Target, a cytochrome c domain-containing protein: MPLHERARAAEYLRTAPVIIALMGHTEDVVDQKFSVMGGSALHSDGTYYWRRDTAEYVETYGTRLPSAFMEHGGRTDWHAPSLTDEEIMDIDDFFMSLRTQG

Starting nanobody, numbered sequentially rather than by an antibody scheme: QVQLVESGGGSVQPGGSLRLSCVVSGYTGILLASGWFRQVPGKGLEWVSGINSRTGDTYYADSVKGRFTISQDNAKNTVYLQMNSLKPEDTAMYYCAALITDDGLSIMRMYWGKGTQVTVSS

Co-folded model of the target and the binder:
Amino acid sequence: MPLHERARAAEYLRTAPVIIALMGHTEDVVDQKFSVMGGSALHSDGTYYWRRDTAEYVETYGTRLPSAFMEHGGRTDWHAPSLTDEEIMDIDDFFMSLRTQG
Amino acid sequence: QVQLVESGGGSVQPGGSLRLSCVVSGYTGILLASGWFRQVPGKGLEWVSGINSRTGDTYYADSVKGRFTISQDNAKNTVYLQMNSLKPEDTAMYYCAALITDDGLSIMRMYWGKGTQVTVSS
Repeated sequence: MPLHERARAAEYLRTAPVIIALMGHTEDVVDQKFSVMGGSALHSDGTYYWRRDTAEYVETYGTRLPSAFMEHGGRTDWHAPSLTDEEIMDIDDFFMSLRTQG
Repeated sequence: QVQLVESGGGSVQPGGSLRLSCVVSGYTGILLASGWFRQVPGKGLEWVSGINSRTGDTYYADSVKGRFTISQDNAKNTVYLQMNSLKPEDTAMYYCAALITDDGLSIMRMYWGKGTQVTVSS
């Protein structure tokens, strides 16, 4: 992934709405170059979902993102949308059920 | 392209039963979880039930516990919702949802079916 596109994608991943806020640190599992406050928190743009620490992996290692996600981000010129509180809460129950049993 | 196709909706009297099916196809990644949501016209989307596709663990909203059962058939890529003891309050459009990732971890996408109508009335 080109460095300039890498930075734009990472900023998009960071600025998209948080749908599940979590406070724990996560550690870089590849080469221990970073840790992220709330790294397992879940972000979304309404179509895709990802952990907060994903942005740091992209920026640090150039971690490949799915082609469909890269096309999606490009179509929006890497501008993260807002989500309504109702949209956030409805999906939150689904994801929380998966995490509590995890 | 990923497709989710629901079937099994219809009209029943209170106390009746229906079984919804959702066939999930066309994905190249890993199916992490599946579930059912419902929506009454003019209301928000409500989560009903979910299943962790890897572990088989099942989850239910309080309003349906004991009446609804979610299950999966891995060989057919199908998720089921058995709905028993149906009440008028269960009347809604029911949507299947699937959480899928192509690499297992970094980016996930929620896919939605077009919905199947369930109507419970006298």

None of these binders was made or tested; all structures and binding effects are predictions.

## Round 1

Q: What is the predicted binding consequence of mutating the binder's Ala33 to Met, Ser34 to Asp and Asp102 to Met?

A: Decline. In the starting design, CDR1's Ala33 rests against target Leu98, Ser34 grazes target Phe94, and CDR3's Asp102 meets target Pro66. The mutant cannot be placed reliably, so no single mutation takes the blame. The starting design remains the incumbent, the best so far.

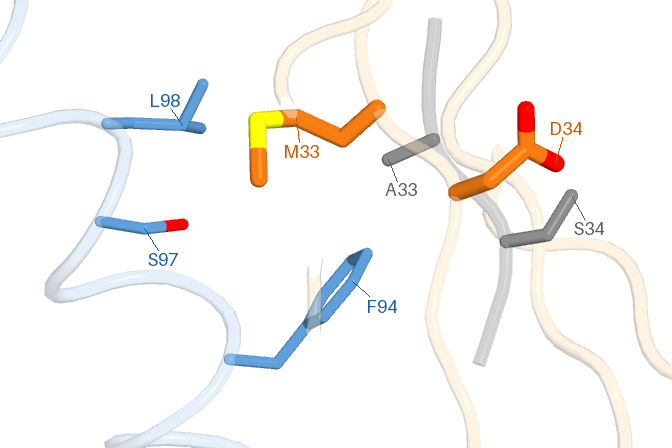
Ala33 to Met and Ser34 to Asp near target Phe94, Ser97 and Leu98, with old side chains gray, new ones orange and target residues blue. Each close-up shows one of several predicted models, with close polar atoms joined by dashes; only those that persist from model to model count as bonds in the text.

## Round 2

Q: Is any binding penalty predicted from Asp57 to Ser with Ile107 to Thr?

A: Yes, a large one. Binder Asp57 only brushes target Gln101, but Ile107 nestles among target Tyr48, Trp50, Leu65, Pro66 and Phe69. A smaller, polar threonine probably suits that hydrophobic pocket poorly, though the pair yields no trustworthy complex to inspect. Both are dropped.

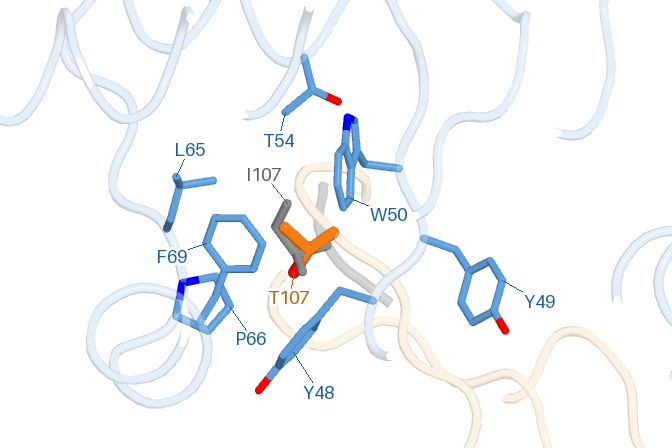
Ile107 to Thr among target Tyr48, Trp50, Leu65, Pro66 and Phe69.

## Round 3

Q: Is Asp102 to Ile alone expected to harm binding?

A: Yes, it is likely harmful. The aspartate lies against target Pro66, and with isoleucine the binder's placement becomes uncertain. That contact does not explain the loss; perhaps the loop prefers a polar residue here. Asp102 stays.

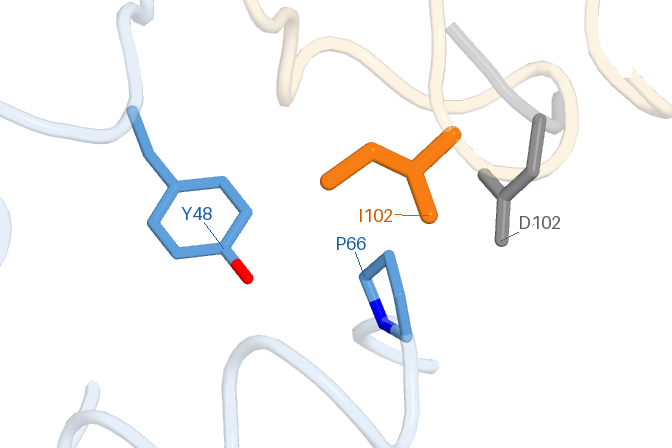
Asp102 to Ile beside target Tyr48 and Pro66.

## Round 4

Q: Which label fits the prediction for Ser34 to Lys: beneficial, detrimental or neutral?

A: Neutral. Serine and lysine both merely skim target Phe94, which may be why the added length and charge matter little. The incumbent stands.

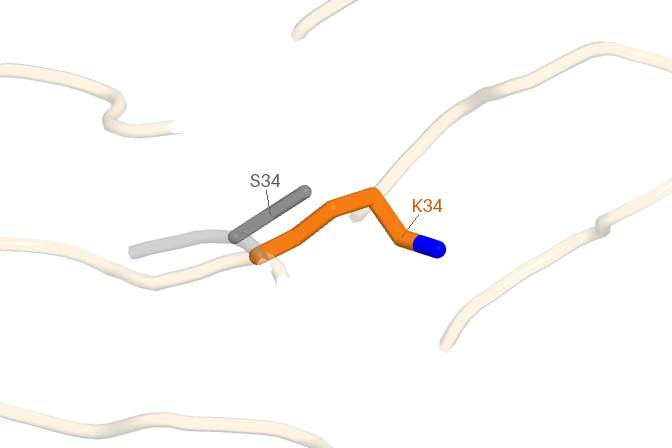
Ser34 to Lys, with no target residue close enough to draw.

## Round 5

Q: Briefly, what is the expected effect of Ser106 to Leu?

A: It is expected to enhance binding. This CDR3 serine makes only glancing contact with target Tyr49, Trp50, Arg51 and Thr54. Leucine settles against target Thr54, Thr63 and Leu65, and its backbone hydrogen-bonds to Thr54. Further hydrogen bonds appear between binder Leu105's backbone and target Arg51, and between binder Tyr59 and target Ser97's backbone. The larger hydrophobic side chain probably fills unused space and steadies the loop. This becomes the incumbent.

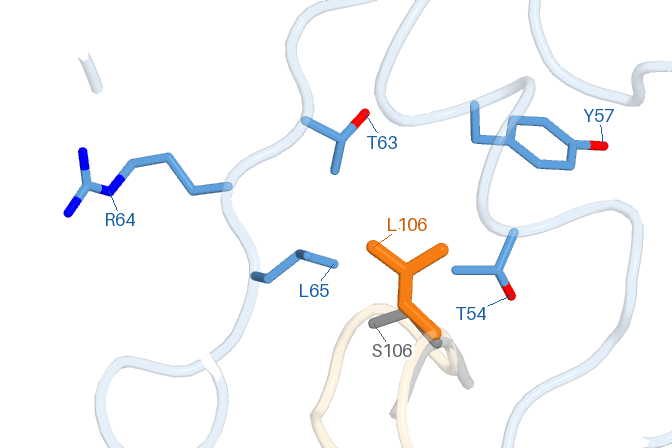
Ser106 to Leu near target Thr54, Tyr57, Thr63 and Leu65.

## Round 6

Q: With Ala33 to Gly and Arg109 to Glu, would predicted binding suffer?

A: No, it would hold about steady. Glycine largely withdraws from target Phe94 and Leu98. Glutamate still touches target Tyr48 but loses arginine's hydrogen bond to it and its contact with target Thr47. Binder Tyr59 also loses its hydrogen bond. Gains elsewhere may compensate: binder Asn52 bonds to target Leu98's backbone, binder Leu99 reaches that same leucine, and binder Met108 meets target Trp50. The incumbent is unchanged.

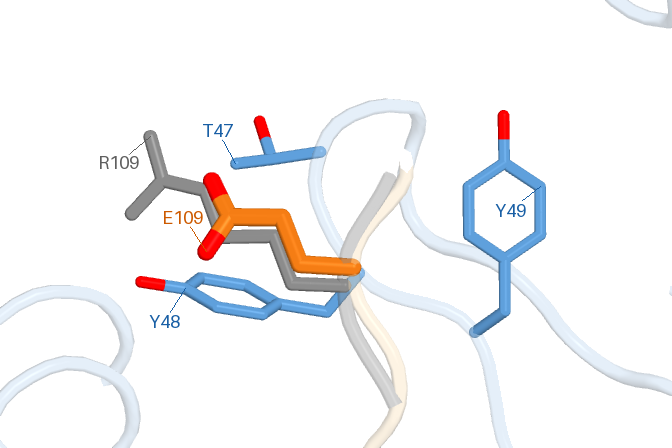
Arg109 to Glu beside target Thr47, Tyr48 and Tyr49.

## Round 7

Q: What verdict describes modelled binding after Gly35 to Tyr and Tyr59 to Leu?

A: Decline. Tyr35 gains contact with target Phe94 and Leu98, but the binder's framework Trp47 loses target Asp93 and Phe94. Leu59 meets target Gln101, abandoning target Leu98 and the hydrogen bond to Ser97. The added ring may crowd Trp47 aside, though the two effects cannot be separated. Neither mutation is kept.

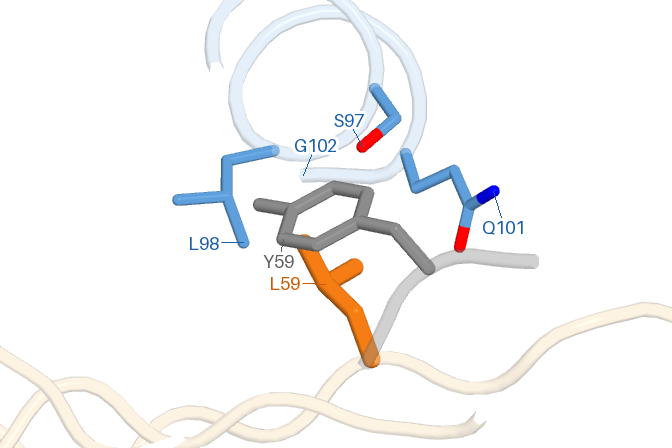
Tyr59 to Leu near target Ser97, Leu98 and Gln101.

## Round 8

Q: Is there any computed binding penalty from Ala33 to Tyr with Arg109 to Phe?

A: Yes, a heavy one. The rings keep the old target neighbors: Phe94 and Leu98 for position 33, Thr47 and Tyr48 for 109. However, the hydrogen bonds to target Tyr48 and Ser97 vanish. Round 6 loses those without harm, so awkward bulk seems the likelier cause. The incumbent stays.

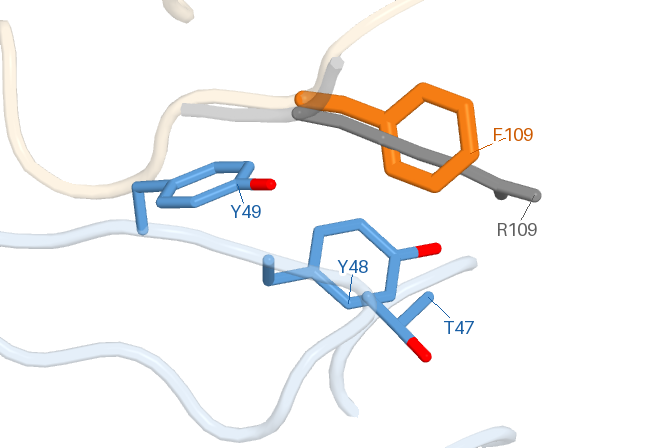
Arg109 to Phe beside target Thr47, Tyr48 and Tyr49.

## Round 9

Q: Are Ser34 to Ala, Leu106 to Ala and Arg109 to Ala predicted to harm binding?

A: Yes, severely. Ala34 skims target Phe94 as serine does, but Ala106 retains only faint contacts, and the hydrogen bonds to target Thr54, Arg51 and Tyr48 disappear. Positions 34 and 109 have tolerated other changes, making the loss of leucine the main suspect. All three are discarded.

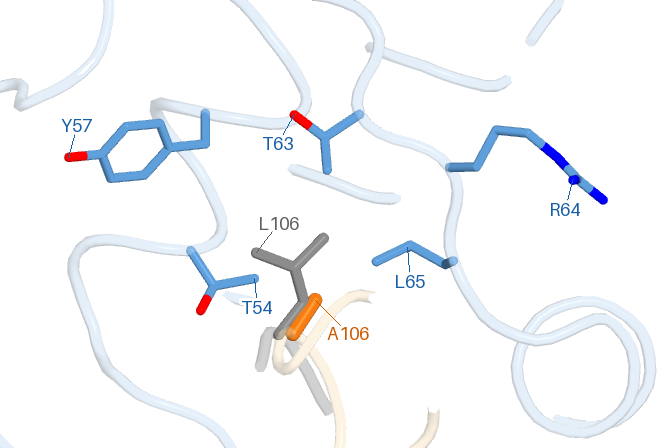
Leu106 to Ala near target Thr54, Thr63 and Leu65.

## Round 10

Q: Is the prediction for Tyr59 to Thr, Ile107 to Leu and Met110 to Asp beneficial, detrimental or neutral?

A: Strongly detrimental. No dependable complex emerges. In the incumbent, Tyr59 contacts target Ser97 and Leu98, Ile107 fills its pocket, and Met110 lies against target Phe94 and Phe95. Burying a charge beside those rings is plausibly costly, but any of the three could contribute. The incumbent holds.

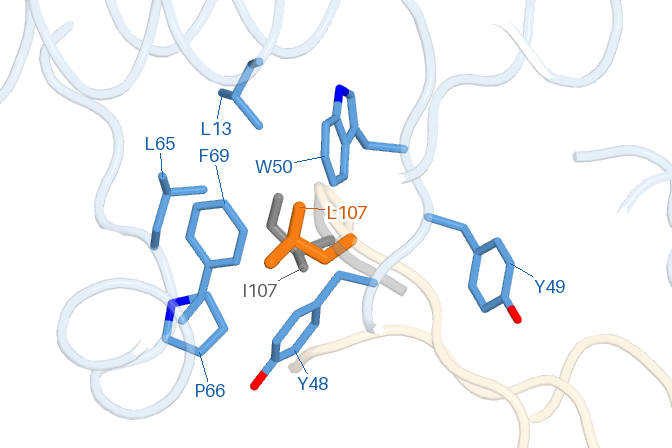
Ile107 to Leu among target Tyr48, Trp50, Leu65 and Phe69.

## Round 11

Q: In short, what should we expect from Leu99 to Gly?

A: It is expected to diminish binding. The binder's leucine leans on target Phe95, whereas glycine scarcely reaches target Phe94. Binder Met108 picks up Phe95, but the hydrogen bonds to target Ser97 and Arg51 are lost. Glycine probably leaves a gap and loosens CDR3. Leu99 is retained.

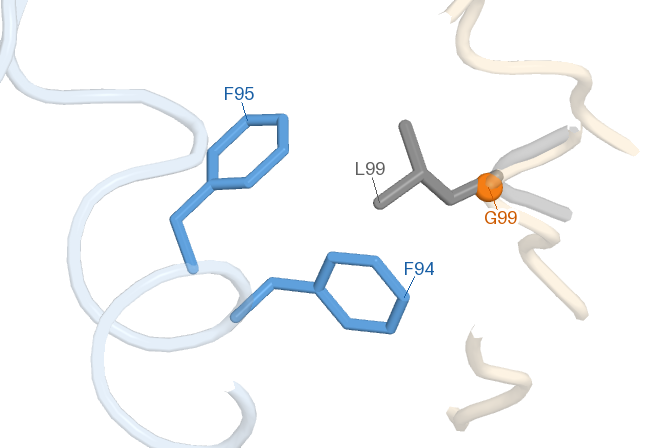
Leu99 to Gly beside target Phe94 and Phe95.

## Round 12

Q: If Ile107 to Leu were made alone, would modelled binding suffer?

A: Yes, greatly. Leucine touches the same pocket residues, and the only contact lost is the hydrogen bond from binder Leu105's backbone to target Arg51. That hardly explains so large a drop. Isoleucine branches closer to the backbone, which may fit the pocket or shape the loop better. Ile107 stays.

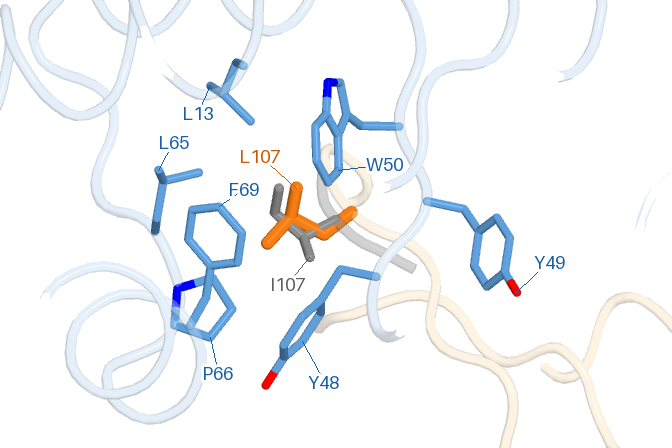
Ile107 to Leu with target Tyr48, Trp50, Leu65, Pro66 and Phe69.

## Round 13

Q: In a word or two, how does predicted binding respond to Gly50 to Tyr, Leu105 to Met and Leu106 to Asp?

A: Steep decline. The mutant finds no convincing position on the target. Aspartate would bring charge to the patch around target Leu65, and tyrosine might crowd target Phe94, which binder Gly50 just grazes. Leu105 bonds to target Arg51 through its backbone, so its side chain may matter less. None is adopted.

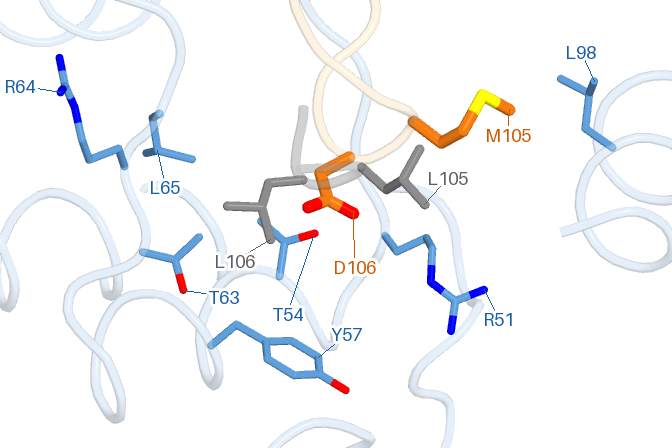
Leu106 to Asp and Leu105 to Met near target Arg51, Thr54, Thr63 and Leu65.

## Round 14

Q: Is any binding penalty expected from Ala33 to Gly, Tyr59 to Ser and Arg109 to Glu?

A: None; the prediction is a bonus. Ser59 keeps contact with target Ser97, without tyrosine's hydrogen bond or its reach to target Leu98. As in round 6, Gly33 recedes, Glu109 touches target Tyr48, and binder Asn52 and Leu99 engage target Leu98. Only Ser59 distinguishes this design from that neutral one, so it earns the credit in this combination, although the contacts do not show why. All three enter the new incumbent.

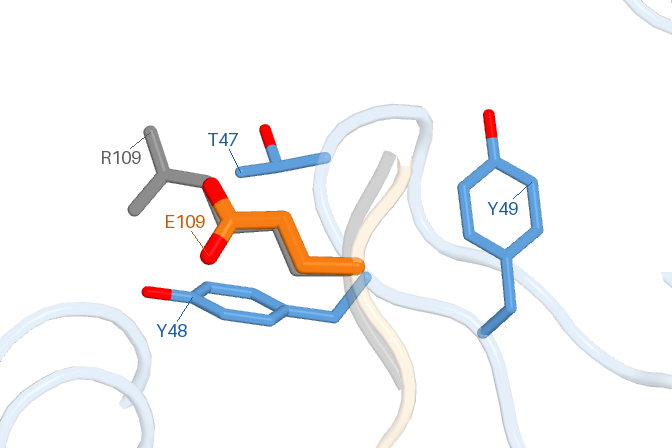
Arg109 to Glu alongside target Thr47, Tyr48 and Tyr49.

## Round 15

Q: Are Leu99 to Phe, Asp102 to Ser and Glu109 to Asp expected to harm binding?

A: Yes, they are likely very harmful. The incumbent's Leu99 sits among target Phe94, Phe95 and Leu98, where a ring may not fit. Shortening binder residues 102 and 109 could also disturb contacts with target Pro66 and Tyr48. Without a reliable complex, these remain guesses. The incumbent stands.

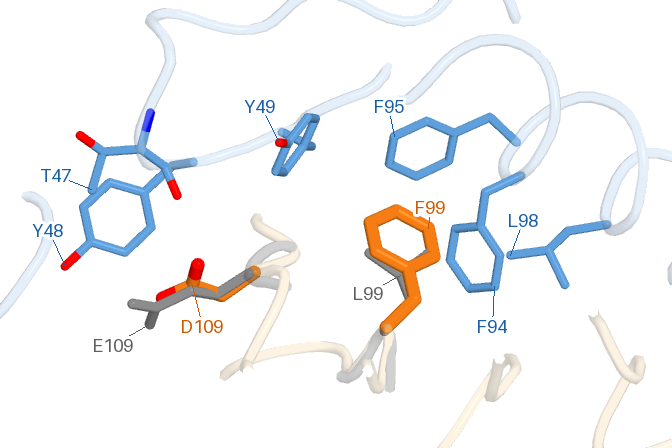
Leu99 to Phe and Glu109 to Asp near target Tyr48, Phe94, Phe95 and Leu98.

## Round 16

Q: Beneficial, detrimental or neutral: what is the computed effect of Thr101 to Ala with Met108 to Phe?

A: Beneficial. Met108 touches target Tyr49 and Trp50. Phenylalanine gives up Trp50 but contacts target Leu42, Tyr49, Arg51 and Phe95, preserving the backbone-to-backbone hydrogen bond with Tyr49. Binder Met110 trades target Phe95 for Tyr49. Neither residue at 101 holds a lasting target contact, so the ring, bridging the target's strands and helix, is the probable source of the gain. Both mutations are carried forward.

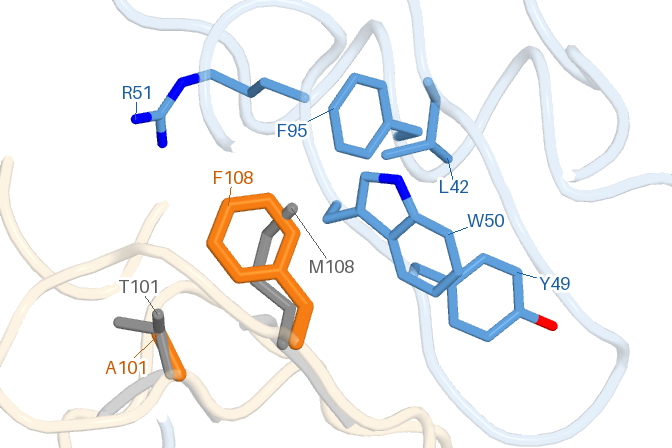
Met108 to Phe and Thr101 to Ala, with target Leu42, Tyr49, Arg51 and Phe95.

## Round 17

Q: What, briefly, is the expected effect of Asp57 to Asn with Phe108 to Met?

A: They are expected to diminish binding. Asn57 gains only light contact with the target's tail, Thr100 to Gly102. Methionine returns to target Tyr49 and Trp50, and binder Leu45 and Trp112 lose target Met89. Losing the ring's wider reach probably matters most. Neither is kept.

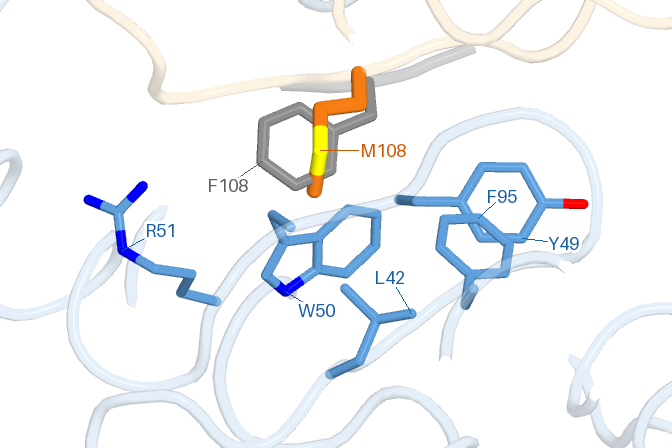
Phe108 to Met among target Leu42, Tyr49, Trp50, Arg51 and Phe95.

## Round 18

Q: Would predicted binding suffer from Asn52 to Ser, Asp103 to Glu and Phe108 to Met?

A: Yes, it would. The shorter Ser52 loses the hydrogen bond to target Leu98's backbone, while binder position 103 has no consistent target contact either way. Methionine again surrenders target Leu42, Arg51 and Phe95, supporting the case for phenylalanine without isolating it. The incumbent remains.

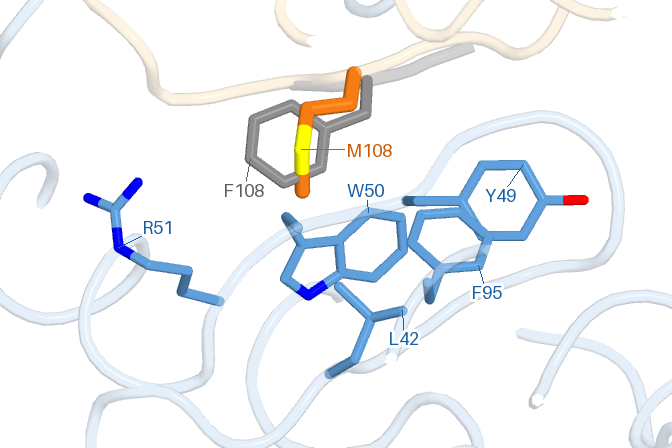
Phe108 to Met near target Leu42, Tyr49, Arg51 and Phe95.

## Round 19

Q: In a word or two, what is the modelled binding consequence of Ser59 to His and Phe108 to Thr?

A: Sharp decline. Histidine touches target Ser97 as serine does. Thr108 keeps the backbone hydrogen bond but contacts only target Tyr49, and binder Leu105 loses its bond to target Arg51. Backbone pairing appears insufficient without a large hydrophobic side chain. Both are dropped.

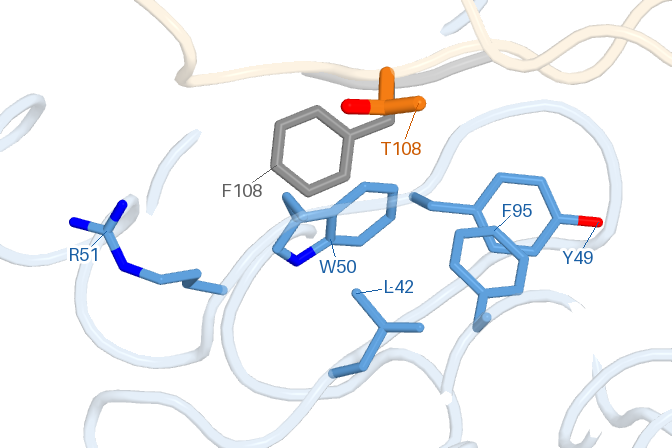
Phe108 to Thr among target Leu42, Tyr49, Arg51 and Phe95.

## What the predictions favor

The best design carries Ala33 to Gly, Tyr59 to Ser, Thr101 to Ala, Ser106 to Leu, Met108 to Phe and Arg109 to Glu. Its interface is confidently modelled, and it is predicted to bind far better than the start.

Final sequence: QVQLVESGGGSVQPGGSLRLSCVVSGYTGILLGSGWFRQVPGKGLEWVSGINSRTGDTSYADSVKGRFTISQDNAKNTVYLQMNSLKPEDTAMYYCAALIADDGLLIFEMYWGKGTQVTVSS

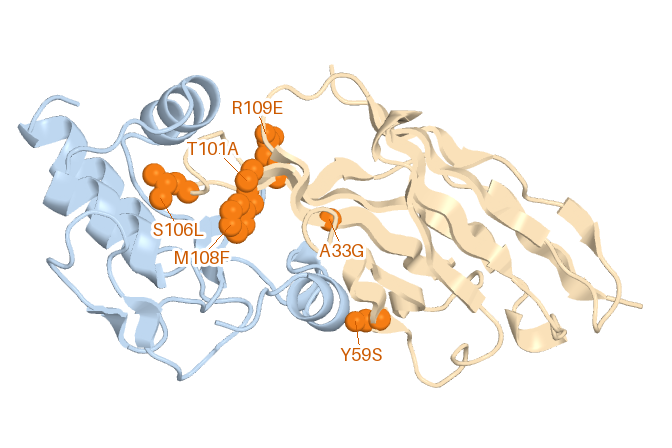
The whole final complex, with the target pale blue, the binder pale orange and side chains that differ from the start as orange spheres.

The predictions favor a hydrophobic CDR3 stretch held by backbone hydrogen bonds to target Tyr49, Arg51 and Thr54. They prefer leucine at binder position 106, against target Thr54, Tyr57, Thr63 and Leu65; specifically isoleucine at 107, in the pocket lined by target Trp50 and Phe69; and phenylalanine at 108, spanning target Tyr49 and Phe95.

The target's Met89 to Leu98 segment is covered by binder Leu99 and Met110 and framework Phe37, Leu45, Trp47 and Trp112, with binder Asn52 adding a hydrogen bond. Around this core, the favored binder keeps Asp102 and combines a small Ser59 with Gly33 and Glu109.

The predictions argue against replacing binder Ile107, even with leucine, stripping away Leu99's side chain, or making position 102 hydrophobic. Less certainly, because those mutations come in groups, they discourage small residues at 106 and 108, negative charge at 106 and 110, and added rings at 33, 35, 50, 99 and 109.